# Editing an antibody Fv against a YdeI/OmpD-associated family protein

The target was a YdeI/OmpD-associated family protein from Lactobacillaceae.

Target sequence: MSTAPLSSFEKNIPAVTELLAVDAELQTFFVALTPGYQREWARFIFGTKAQATKERHIEVMKTVFRAGYKSKRAYDSRPDK

Starting Fv, numbered sequentially along each chain: VH: QVQLQESGPGLVKPSETLSLTCTVSGFSIRNRSWHWVRQAPGKGLEWLGVIDQDEITNYNTPFTSRLTISVDTSKNQFSLKLSSVTAADTAVYYCARLFRLYLDHWGQGTLVTVSS VL: EIVLTQSPDFQSVTPKEKVTITCRASQSRLIPLHWYQQKPDQSPKLLIKHASKLESGIPSRFSGSGSGTDFTLTINSLEAEDAATYYCQQLHNFRLTFGQGTKLEIK

In silico complex, binder last:
Amino acid sequence: MSTAPLSSFEKNIPAVTELLAVDAELQTFFVALTPGYQREWARFIFGTKAQATKERHIEVMKTVFRAGYKSKRAYDSRPDK
Amino acid sequence: QVQLQESGPGLVKPSETLSLTCTVSGFSIRNRSWHWVRQAPGKGLEWLGVIDQDEITNYNTPFTSRLTISVDTSKNQFSLKLSSVTAADTAVYYCARLFRLYLDHWGQGTLVTVSS
Amino acid sequence: EIVLTQSPDFQSVTPKEKVTITCRASQSRLIPLHWYQQKPDQSPKLLIKHASKLESGIPSRFSGSGSGTDFTLTINSLEAEDAATYYCQQLHNFRLTFGQGTKLEIK
């Protein structure tokens, strides 16, 4: 996972939006998030160099959004996990 | 299964603080977003505010100086405090759970009357 | 801030007829809106999500459509139990907004 600051991933937010274009419900969910949450997701995806890891992280993000959580930390600590 | 229930005094004097609690059963309050919505008699729905999954709050603009929303995870409850009330604050108050972008569960509502 | 304007404010309707309610957003086309039904003395109930997806348990006579700024709720064969007030809603930039409501009454 990248240790770069969240602000450096602001430029990647449009790319996250585009990754979700095939699933309009997930795309609209991401667009409605605060910039803070959006930057966290951008770092989670673009803060790694390995393509396989990036693809896995995209699927994690989709899973989290399908469950209605705004962050991976909220998803991971969810009461019924 | 998931149930929300508002509770608190039904009558509040002008200038005092309106205080309500929403008790959640059948689901843990942690890690979700919880909203307060009110409805003046004969009027439409008015969103008041939210406490989100990270306990960050956001309030509708007219209420930013008077409204506090908080959560008590040990009691599985979240609360509303609205200070300096007037007759205009008389309404049915609803608590609700956000799933993604919509409110999927609502309490039954509780009428609060602001009157001398 | 997004303002949601519903039309009409009120409509007297006959059972078995088709009813159409509209909701127009003041600016954003980013997020589909959702519809709620509120019967007299009851809490609102989620009816349609993401403009067109029926919530579980909602009769198929209800449908929704639209995108951008213009959205429609349709009841294709009105039943007496559908007499209620209907609200549209969007959430964007932390803010949750409701339309002013459309009240349907049976003639």
């Amino acid at each position: 996972m990248s240790t770069a600051p969240l602000s450096s991933f602001e430029k990647n937010i449009p790319a996250v939006t585009e990754l979700l274009a095939v699933d309009a419900e997930l795309q609209t969910f991401f667009v409605a998030l605060t910039p803070g949450y959006q930057r966290e997701w951008a770092r989670f995806i673009f803060g790694t160099k390995a393509q396989a890891t990036k693809e896995r992280h995209i699927e994690v993000m989709k899973t989290v959004f399908r469950a209605g959580y705004k962050s991976k930390r909220a998803y991971d600590s969810r009461p019924d996990k | 299964q998931v149930q929300l229930q508002e509770s608190g005094p039904g009558l509040v004097k002008p200038s005092e603080t309106l205080s309500l609690t929403c008790t959640v059963s059948g689901f843990s309050i942690r890690n979700r977003s919880w909203h307060w919505v009110r409805q003046a008699p004969g009027k439409g729905l008015e969103w008041l505010g939210v406490i989100d999954q990270d306990e960050i709050t956001n309030y509708n603009t007219p209420f930013t100086s008077r409204l506090t929303i908080s959560v008590d995870t040990s009691k599985n409850q979240f609360s509303l405090k609205l200070s300096s009330v007037t007759a205009a604050d008389t309404a049915v108050y609803y608590c609700a759970r956000l799933f993604r972008l919509y409110l999927d569960h609502w309490g039954q509502g509780t009428l609060v009357t602001v009157s001398s | 801030e997004i303002v949601l304007t519903q039309s009409p404010d009120f409509q007297s309707v006959t059972p078995k007829e088709k009813v159409t309610i509209t909701c127009r957003a003041s600016q954003s086309r980013l997020i589909p809106l959702h519809w709620y039904q509120q019967k007299p003395d009851q809490s609102p109930k989620l009816l349609i999500k993401h403009a067109s997806k029926l919530e579980s348990g909602i009769p198929s006579r209800f449908s929704g459509s639209g995108s951008g700024t213009d959205f429609t709720l349709t009841i294709n064969s009105l039943e007496a139990e559908d007499a209620a007030t209907y609200y549209c809603q969007q959430l964007h930039n932390f803010r949750l907004t409701f339309g002013q409501g459309t009240k349907l009454e049976i003639k």

All structures and binding outcomes described here were predicted by computation, and none was measured.

Candidate 1. Light-chain Pro32Gly removed a CDR-L1 proline that rested against target Thr28. In silico, the edit sharply lowered affinity for the target, and it was set aside. The complex could not be modelled reliably, so its contacts were unknown. Glycine frees the backbone that proline restrains, and this particular parent sequence may have been unable to afford a looser loop.

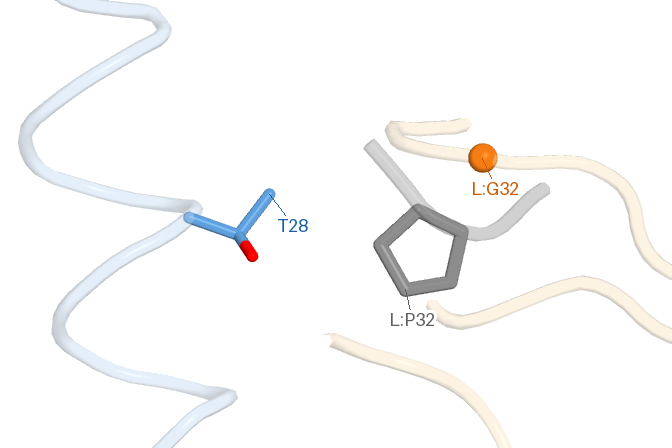
Light-chain Pro32Gly beside target Thr28, with the old side chain in gray, the new residue in orange and the target in blue. The close-ups each come from a single predicted structure, whose polar contacts are dashed; the description keeps to bonds found in a majority of the models.

Candidate 2. Heavy-chain Asn31Ile replaced a CDR-H1 asparagine that lay against target Tyr69 and Ala74 and hydrogen-bonded to target Ser77 and the Ala74 backbone. The edit was predicted to hurt binding severely, and the asparagine stayed. No dependable placement on the target emerged. An isoleucine side chain cannot form hydrogen bonds, which suggested that the interface, as it then stood, relied on those of the asparagine.

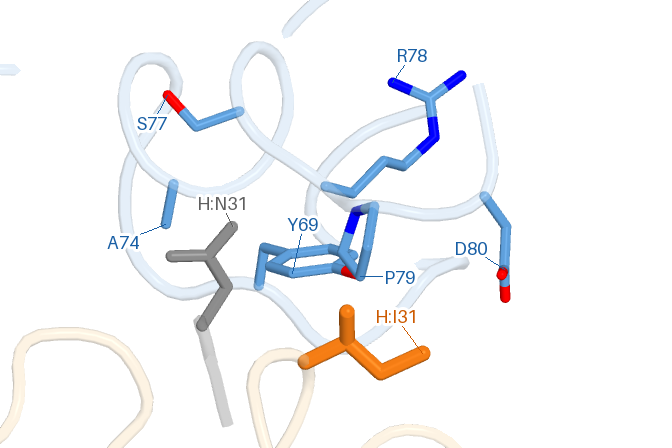
Heavy-chain Asn31Ile with target Tyr69, Ala74 and Ser77 through Asp80.

Candidate 3. Heavy-chain Asp54Tyr changed a CDR-H2 aspartate that formed a salt bridge with target Arg73 and a hydrogen bond with target Tyr37. Here the edit lowered predicted binding greatly and was discarded. The modelled pose was too uncertain to interpret. A neutral tyrosine cannot pair charges with arginine, and its ring was probably a poor fit where a short carboxylate had sat.

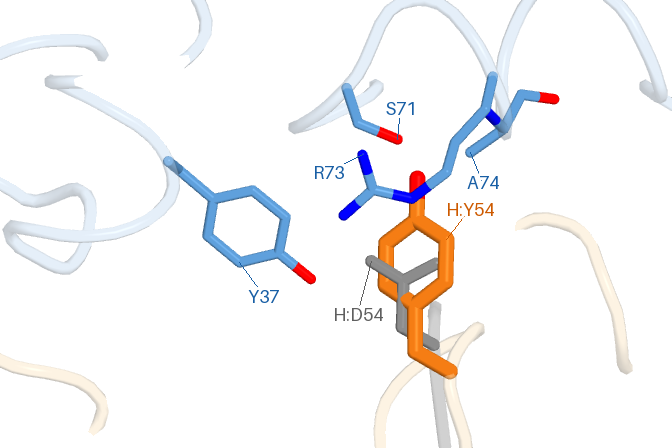
Heavy-chain Asp54Tyr, superimposed on the pose of the parent sequence, with target Tyr37, Ser71, Arg73 and Ala74.

Candidate 4. Light-chain Arg29Val replaced a CDR-L1 arginine that had no consistent contact with the target. The computed result was that binding improved, and the edit entered the parent sequence. Valine made no lasting contact either, and heavy-chain Asp52 lost its hydrogen bond to target Tyr37. The contacts did not explain the gain, although an indirect effect on loop shape or charge was possible.

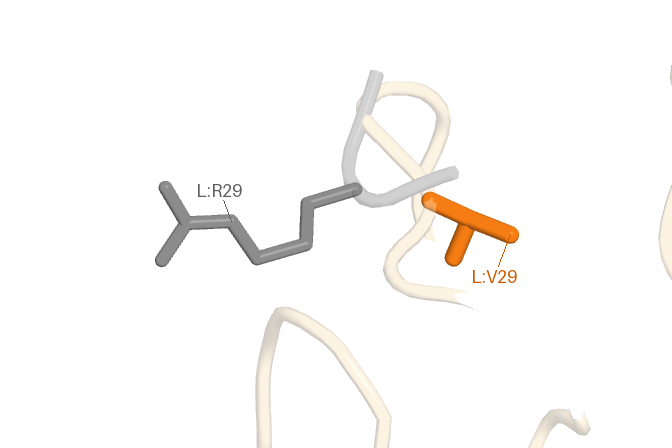
Light-chain Arg29Val, with no target residue near enough to be shown.

Candidate 5. Heavy-chain Leu98Glu put an acid in CDR-H3, where the leucine had made no regular contact with the target. Predicted binding with this edit improved greatly, and it was carried forward. The glutamate only grazed target Lys70, but attraction between their opposite charges was a plausible contributor. Contacts also shifted along the heavy-chain CDR-H1 loop: Arg30 gained a hydrogen bond to the backbone of target Ser77, while Asn31 hydrogen-bonded to target Tyr69 and took over the packing against target Pro79 from heavy-chain Ser28.

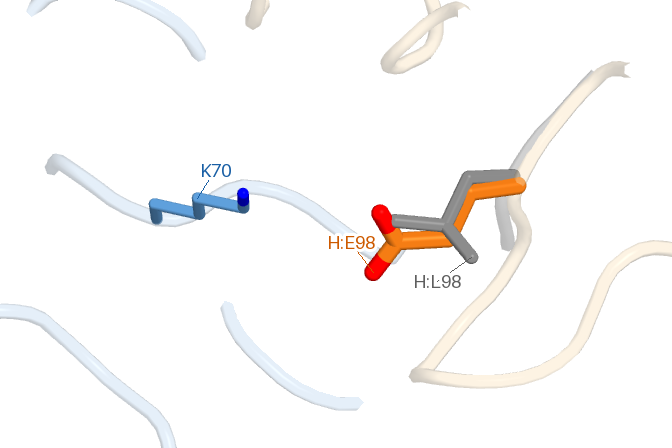
Heavy-chain Leu98Glu with target Lys70.

Candidate 6. Heavy-chain Leu101Phe enlarged a CDR-H3 side chain that nestled against target Thr28, Phe29 and Ala32. The binder with this edit roughly matched the parent sequence in predicted affinity, so leucine was retained. The ring kept target Phe29 and Ala32, gave up Thr28, and reached Leu33 and Lys70. This largely nonpolar patch seemed to accept either hydrophobic residue without rewarding the extra bulk.

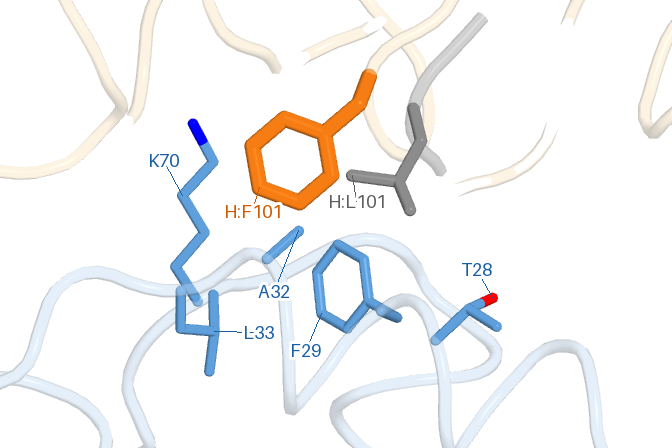
Heavy-chain Leu101Phe with target Thr28, Phe29, Ala32, Leu33 and Lys70.

Candidate 7. Light-chain Leu91Asp altered a CDR-L3 leucine that only brushed target Ala32. In silico, affinity fell steeply, and the edit was rejected. Aspartate was just as marginal a neighbour of that alanine, but the backbone hydrogen bond between light-chain Phe94 and target Ala32 disappeared. Direct contacts accounted poorly for so large a loss. The likelier cost was placing a charge in a sheltered position suited to a hydrophobic side chain.

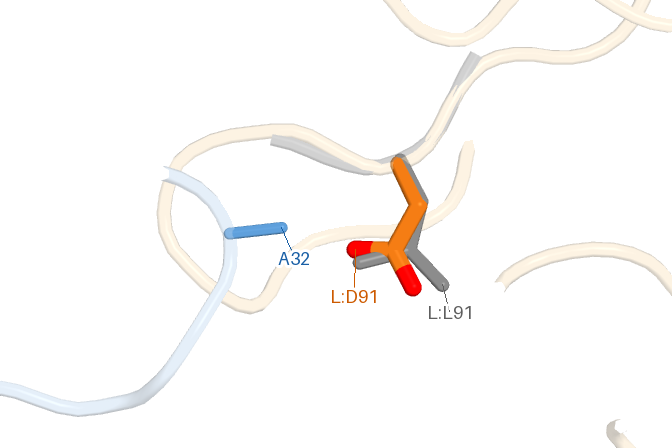
Light-chain Leu91Asp with target Ala32.

Candidate 8. Light-chain Phe94Asp replaced a CDR-L3 phenylalanine that leaned on target Thr34 and Pro35 and shared a backbone hydrogen bond with target Ala32. The edit made little difference to predicted binding and was not adopted. Aspartate kept only the Thr34 contact of these, but added a salt bridge to target Lys70. The new charge pair may have offset what was lost.

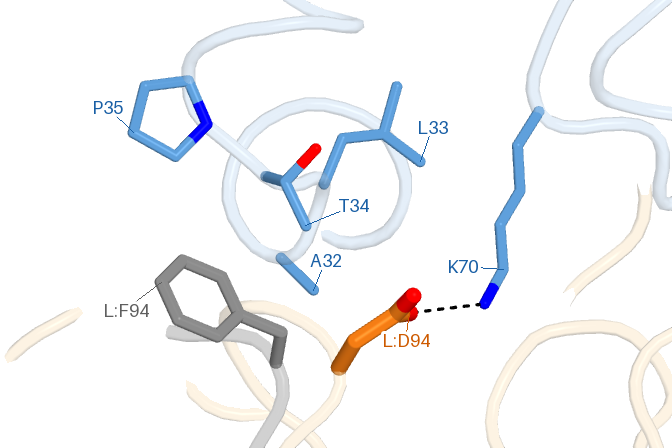
Light-chain Phe94Asp with target Ala32 through Pro35 and Lys70.

Candidate 9. Heavy-chain Ser33Asp changed a CDR-H1 serine that lay just within reach of target Lys70. Here the edit kept modelled binding about steady, and the parent sequence stood. Aspartate formed a salt bridge with the lysine, while heavy-chain Arg30, Asn31 and Asp54 lost hydrogen bonds to target Ser77, Tyr69 and Ser71, respectively. With heavy-chain Glu98 already near that lysine, another acid perhaps had little to add.

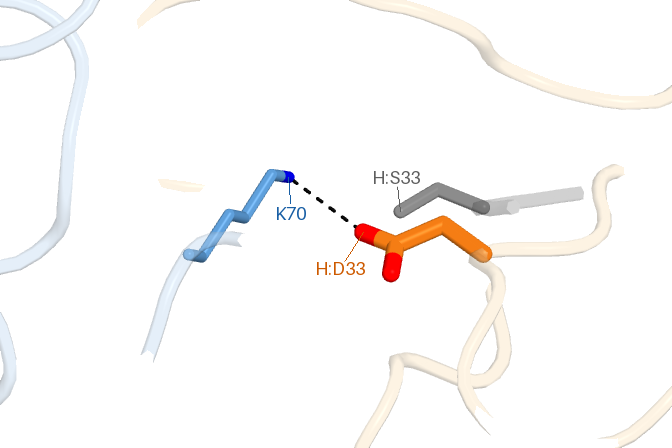
Heavy-chain Ser33Asp with target Lys70.

Candidate 10. Heavy-chain Arg30Lys exchanged a CDR-H1 arginine that touched target Pro79 and hydrogen-bonded to the backbone of target Ser77. The prediction was that binding held about level, and arginine was kept. Lysine preserved the proline contact without the hydrogen bond. Either long, basic side chain apparently served, implying that the bond contributed little.

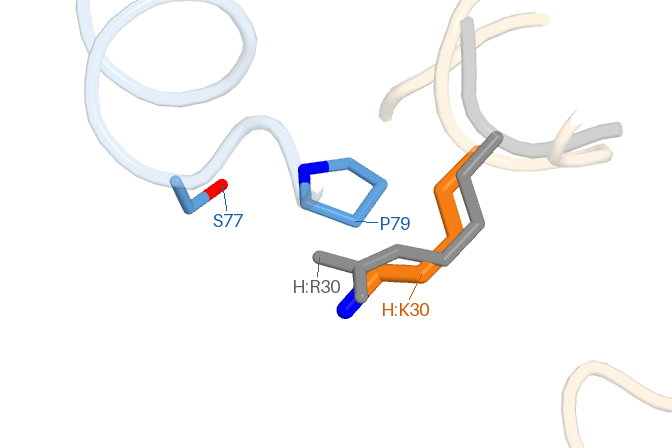
Heavy-chain Arg30Lys with target Ser77 and Pro79.

Candidate 11. Heavy-chain Arg100Gly removed a CDR-H3 side chain that formed a salt bridge with target Glu25 and lay along target Phe29 and Arg66. Computed binding with this edit worsened drastically, and it was dropped. Glycine made only glancing contact with target Phe29 and Gly68, and heavy-chain Gln53 lost its hydrogen bond to the Gly68 backbone. Losing the charge pair and the packing together was the probable cause.

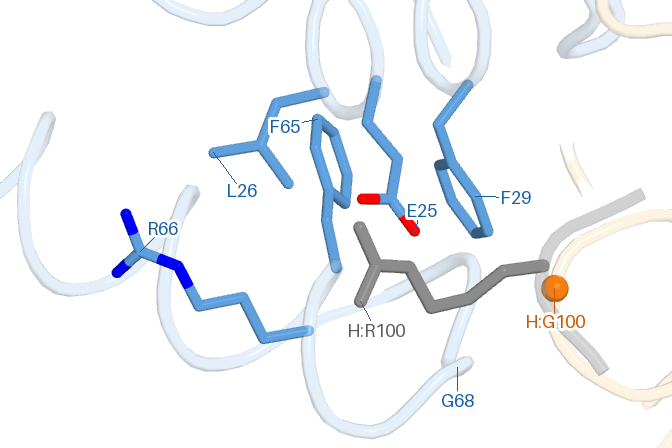
Heavy-chain Arg100Gly with target Glu25, Phe29, Arg66, Gly68 and their neighbours.

Candidate 12. Light-chain Phe94Leu substituted a smaller hydrophobic residue for the CDR-L3 phenylalanine that met target Ala32, Thr34 and Pro35. The resulting binder was predicted to perform about as well as the parent sequence, which remained unchanged. Leucine still touched target Thr34 but lacked the Pro35 contact and the backbone bond to Ala32. Together with the aspartate variant, this suggested that the position did not require an aromatic ring.

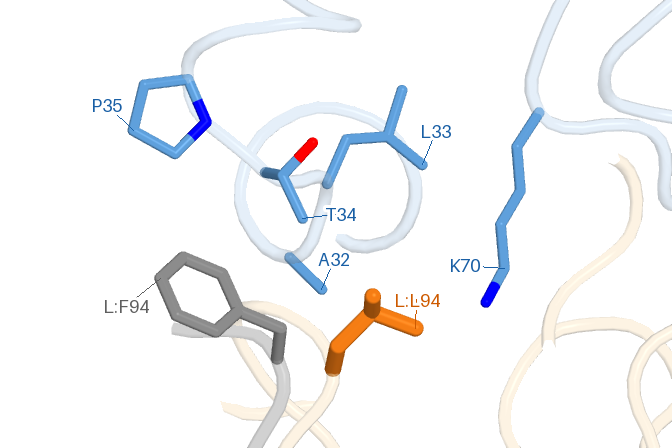
Light-chain Phe94Leu with target Ala32 through Pro35 and Lys70.

Candidate 13. Heavy-chain Arg100Tyr put an aromatic residue in place of the CDR-H3 arginine that paired with target Glu25 and rested on target Phe29 and Arg66. In silico, the edit greatly reduced affinity, and arginine stayed. Tyrosine packed broadly against target Glu25, Phe29, Phe65, Arg66 and Gly68 and hydrogen-bonded to the Phe65 backbone, but made no salt bridge. Since both glycine and tyrosine fared badly, the positive charge appeared to matter more than filling the space.

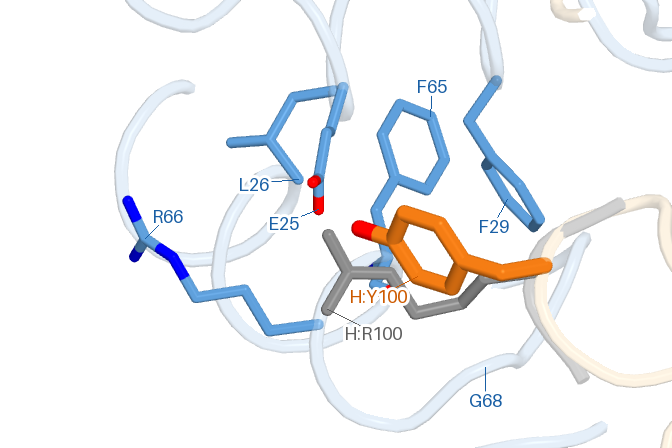
Heavy-chain Arg100Tyr with target Glu25, Leu26, Phe29, Phe65, Arg66 and Gly68.

Candidate 14. Light-chain Pro32Gly again removed the proline against target Thr28, now in a parent sequence carrying light-chain Arg29Val and heavy-chain Leu98Glu. The edit was predicted to help binding and was kept. Glycine scarcely met the threonine, but neighbouring light-chain Ile31 gained a backbone hydrogen bond to it and settled against target Ala24 and Glu25. Flexibility that had been costly in candidate 1 may have let the loop fit more closely once the rest of the interface was better supported. Which of the intervening edits permitted this was not established.

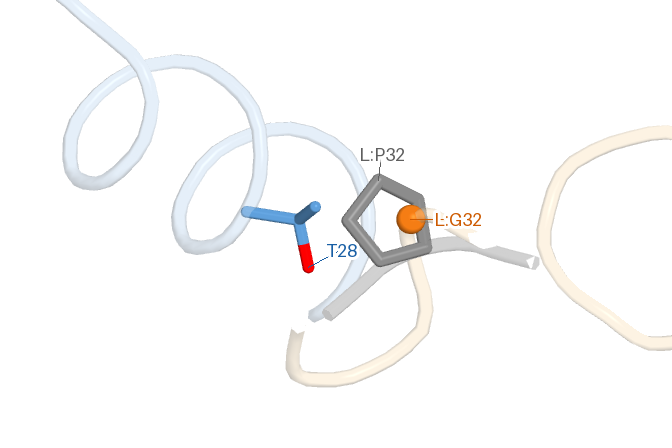
Light-chain Pro32Gly with target Thr28.

Candidate 15. Heavy-chain Asn31Ile again replaced the CDR-H1 asparagine, which now hydrogen-bonded to target Tyr69 and touched target Pro79. Here the edit left predicted binding essentially steady and was not taken up. Isoleucine kept the proline contact and lost the hydrogen bond. The contrast with candidate 2 suggested that the rearranged interface no longer depended on a polar side chain at this position.

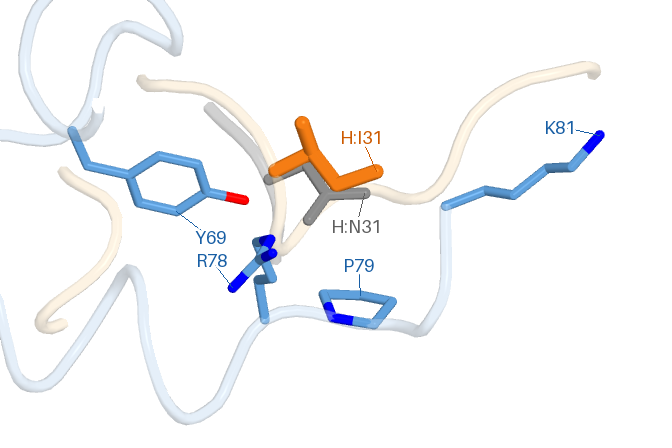
Heavy-chain Asn31Ile with target Tyr69, Arg78, Pro79 and Lys81.

The best design overall was candidate 14, which combined heavy-chain Leu98Glu with light-chain Arg29Val/Pro32Gly. It was predicted to bind far better than the starting Fv. Its interface was modelled with confidence and included a salt bridge between heavy-chain Glu98 and target Lys70.

Final sequence: VH: QVQLQESGPGLVKPSETLSLTCTVSGFSIRNRSWHWVRQAPGKGLEWLGVIDQDEITNYNTPFTSRLTISVDTSKNQFSLKLSSVTAADTAVYYCAREFRLYLDHWGQGTLVTVSS VL: EIVLTQSPDFQSVTPKEKVTITCRASQSVLIGLHWYQQKPDQSPKLLIKHASKLESGIPSRFSGSGSGTDFTLTINSLEAEDAATYYCQQLHNFRLTFGQGTKLEIK

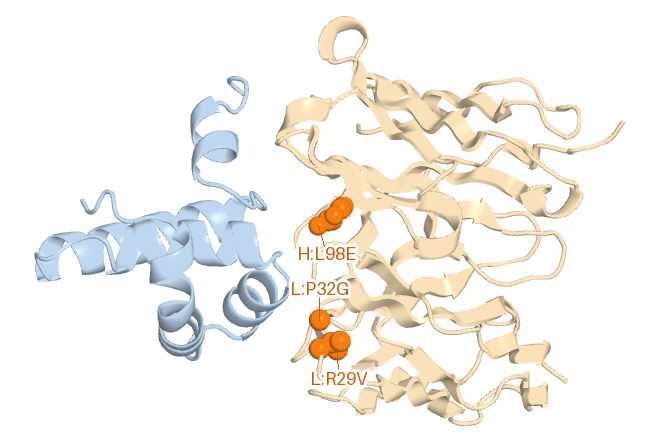
The whole final complex, with the target in pale blue, the binder in pale orange and the side chains that differ from the start as orange spheres.

The predictions favored a binder that complemented the target's charges: arginine at heavy-chain 100 for target Glu25, aspartate at heavy-chain 54 for target Arg73, and glutamate at heavy-chain 98 for target Lys70. Further acids near that lysine brought no clear benefit. Alongside these pairs, either leucine or phenylalanine at heavy-chain 101 covered the patch around target Phe29 and Ala32. In the light chain, valine was preferred to arginine at 29, and glycine at 32 was favored once the other retained edits were present, with CDR-L1 lying against the target helix bearing Ala24, Glu25 and Thr28. Heavy-chain 30 and light-chain 94 tolerated the substitutions tried.

The predictions argued against removing the charged side chains at heavy-chain 54 and 100, even where the replacement touched more of the target, and against aspartate in place of light-chain Leu91. They also cautioned against judging an edit apart from its parent sequence: light-chain Pro32Gly and heavy-chain Asn31Ile were both strongly disfavored in the starting Fv, yet in improved backgrounds the former helped and the latter was tolerated.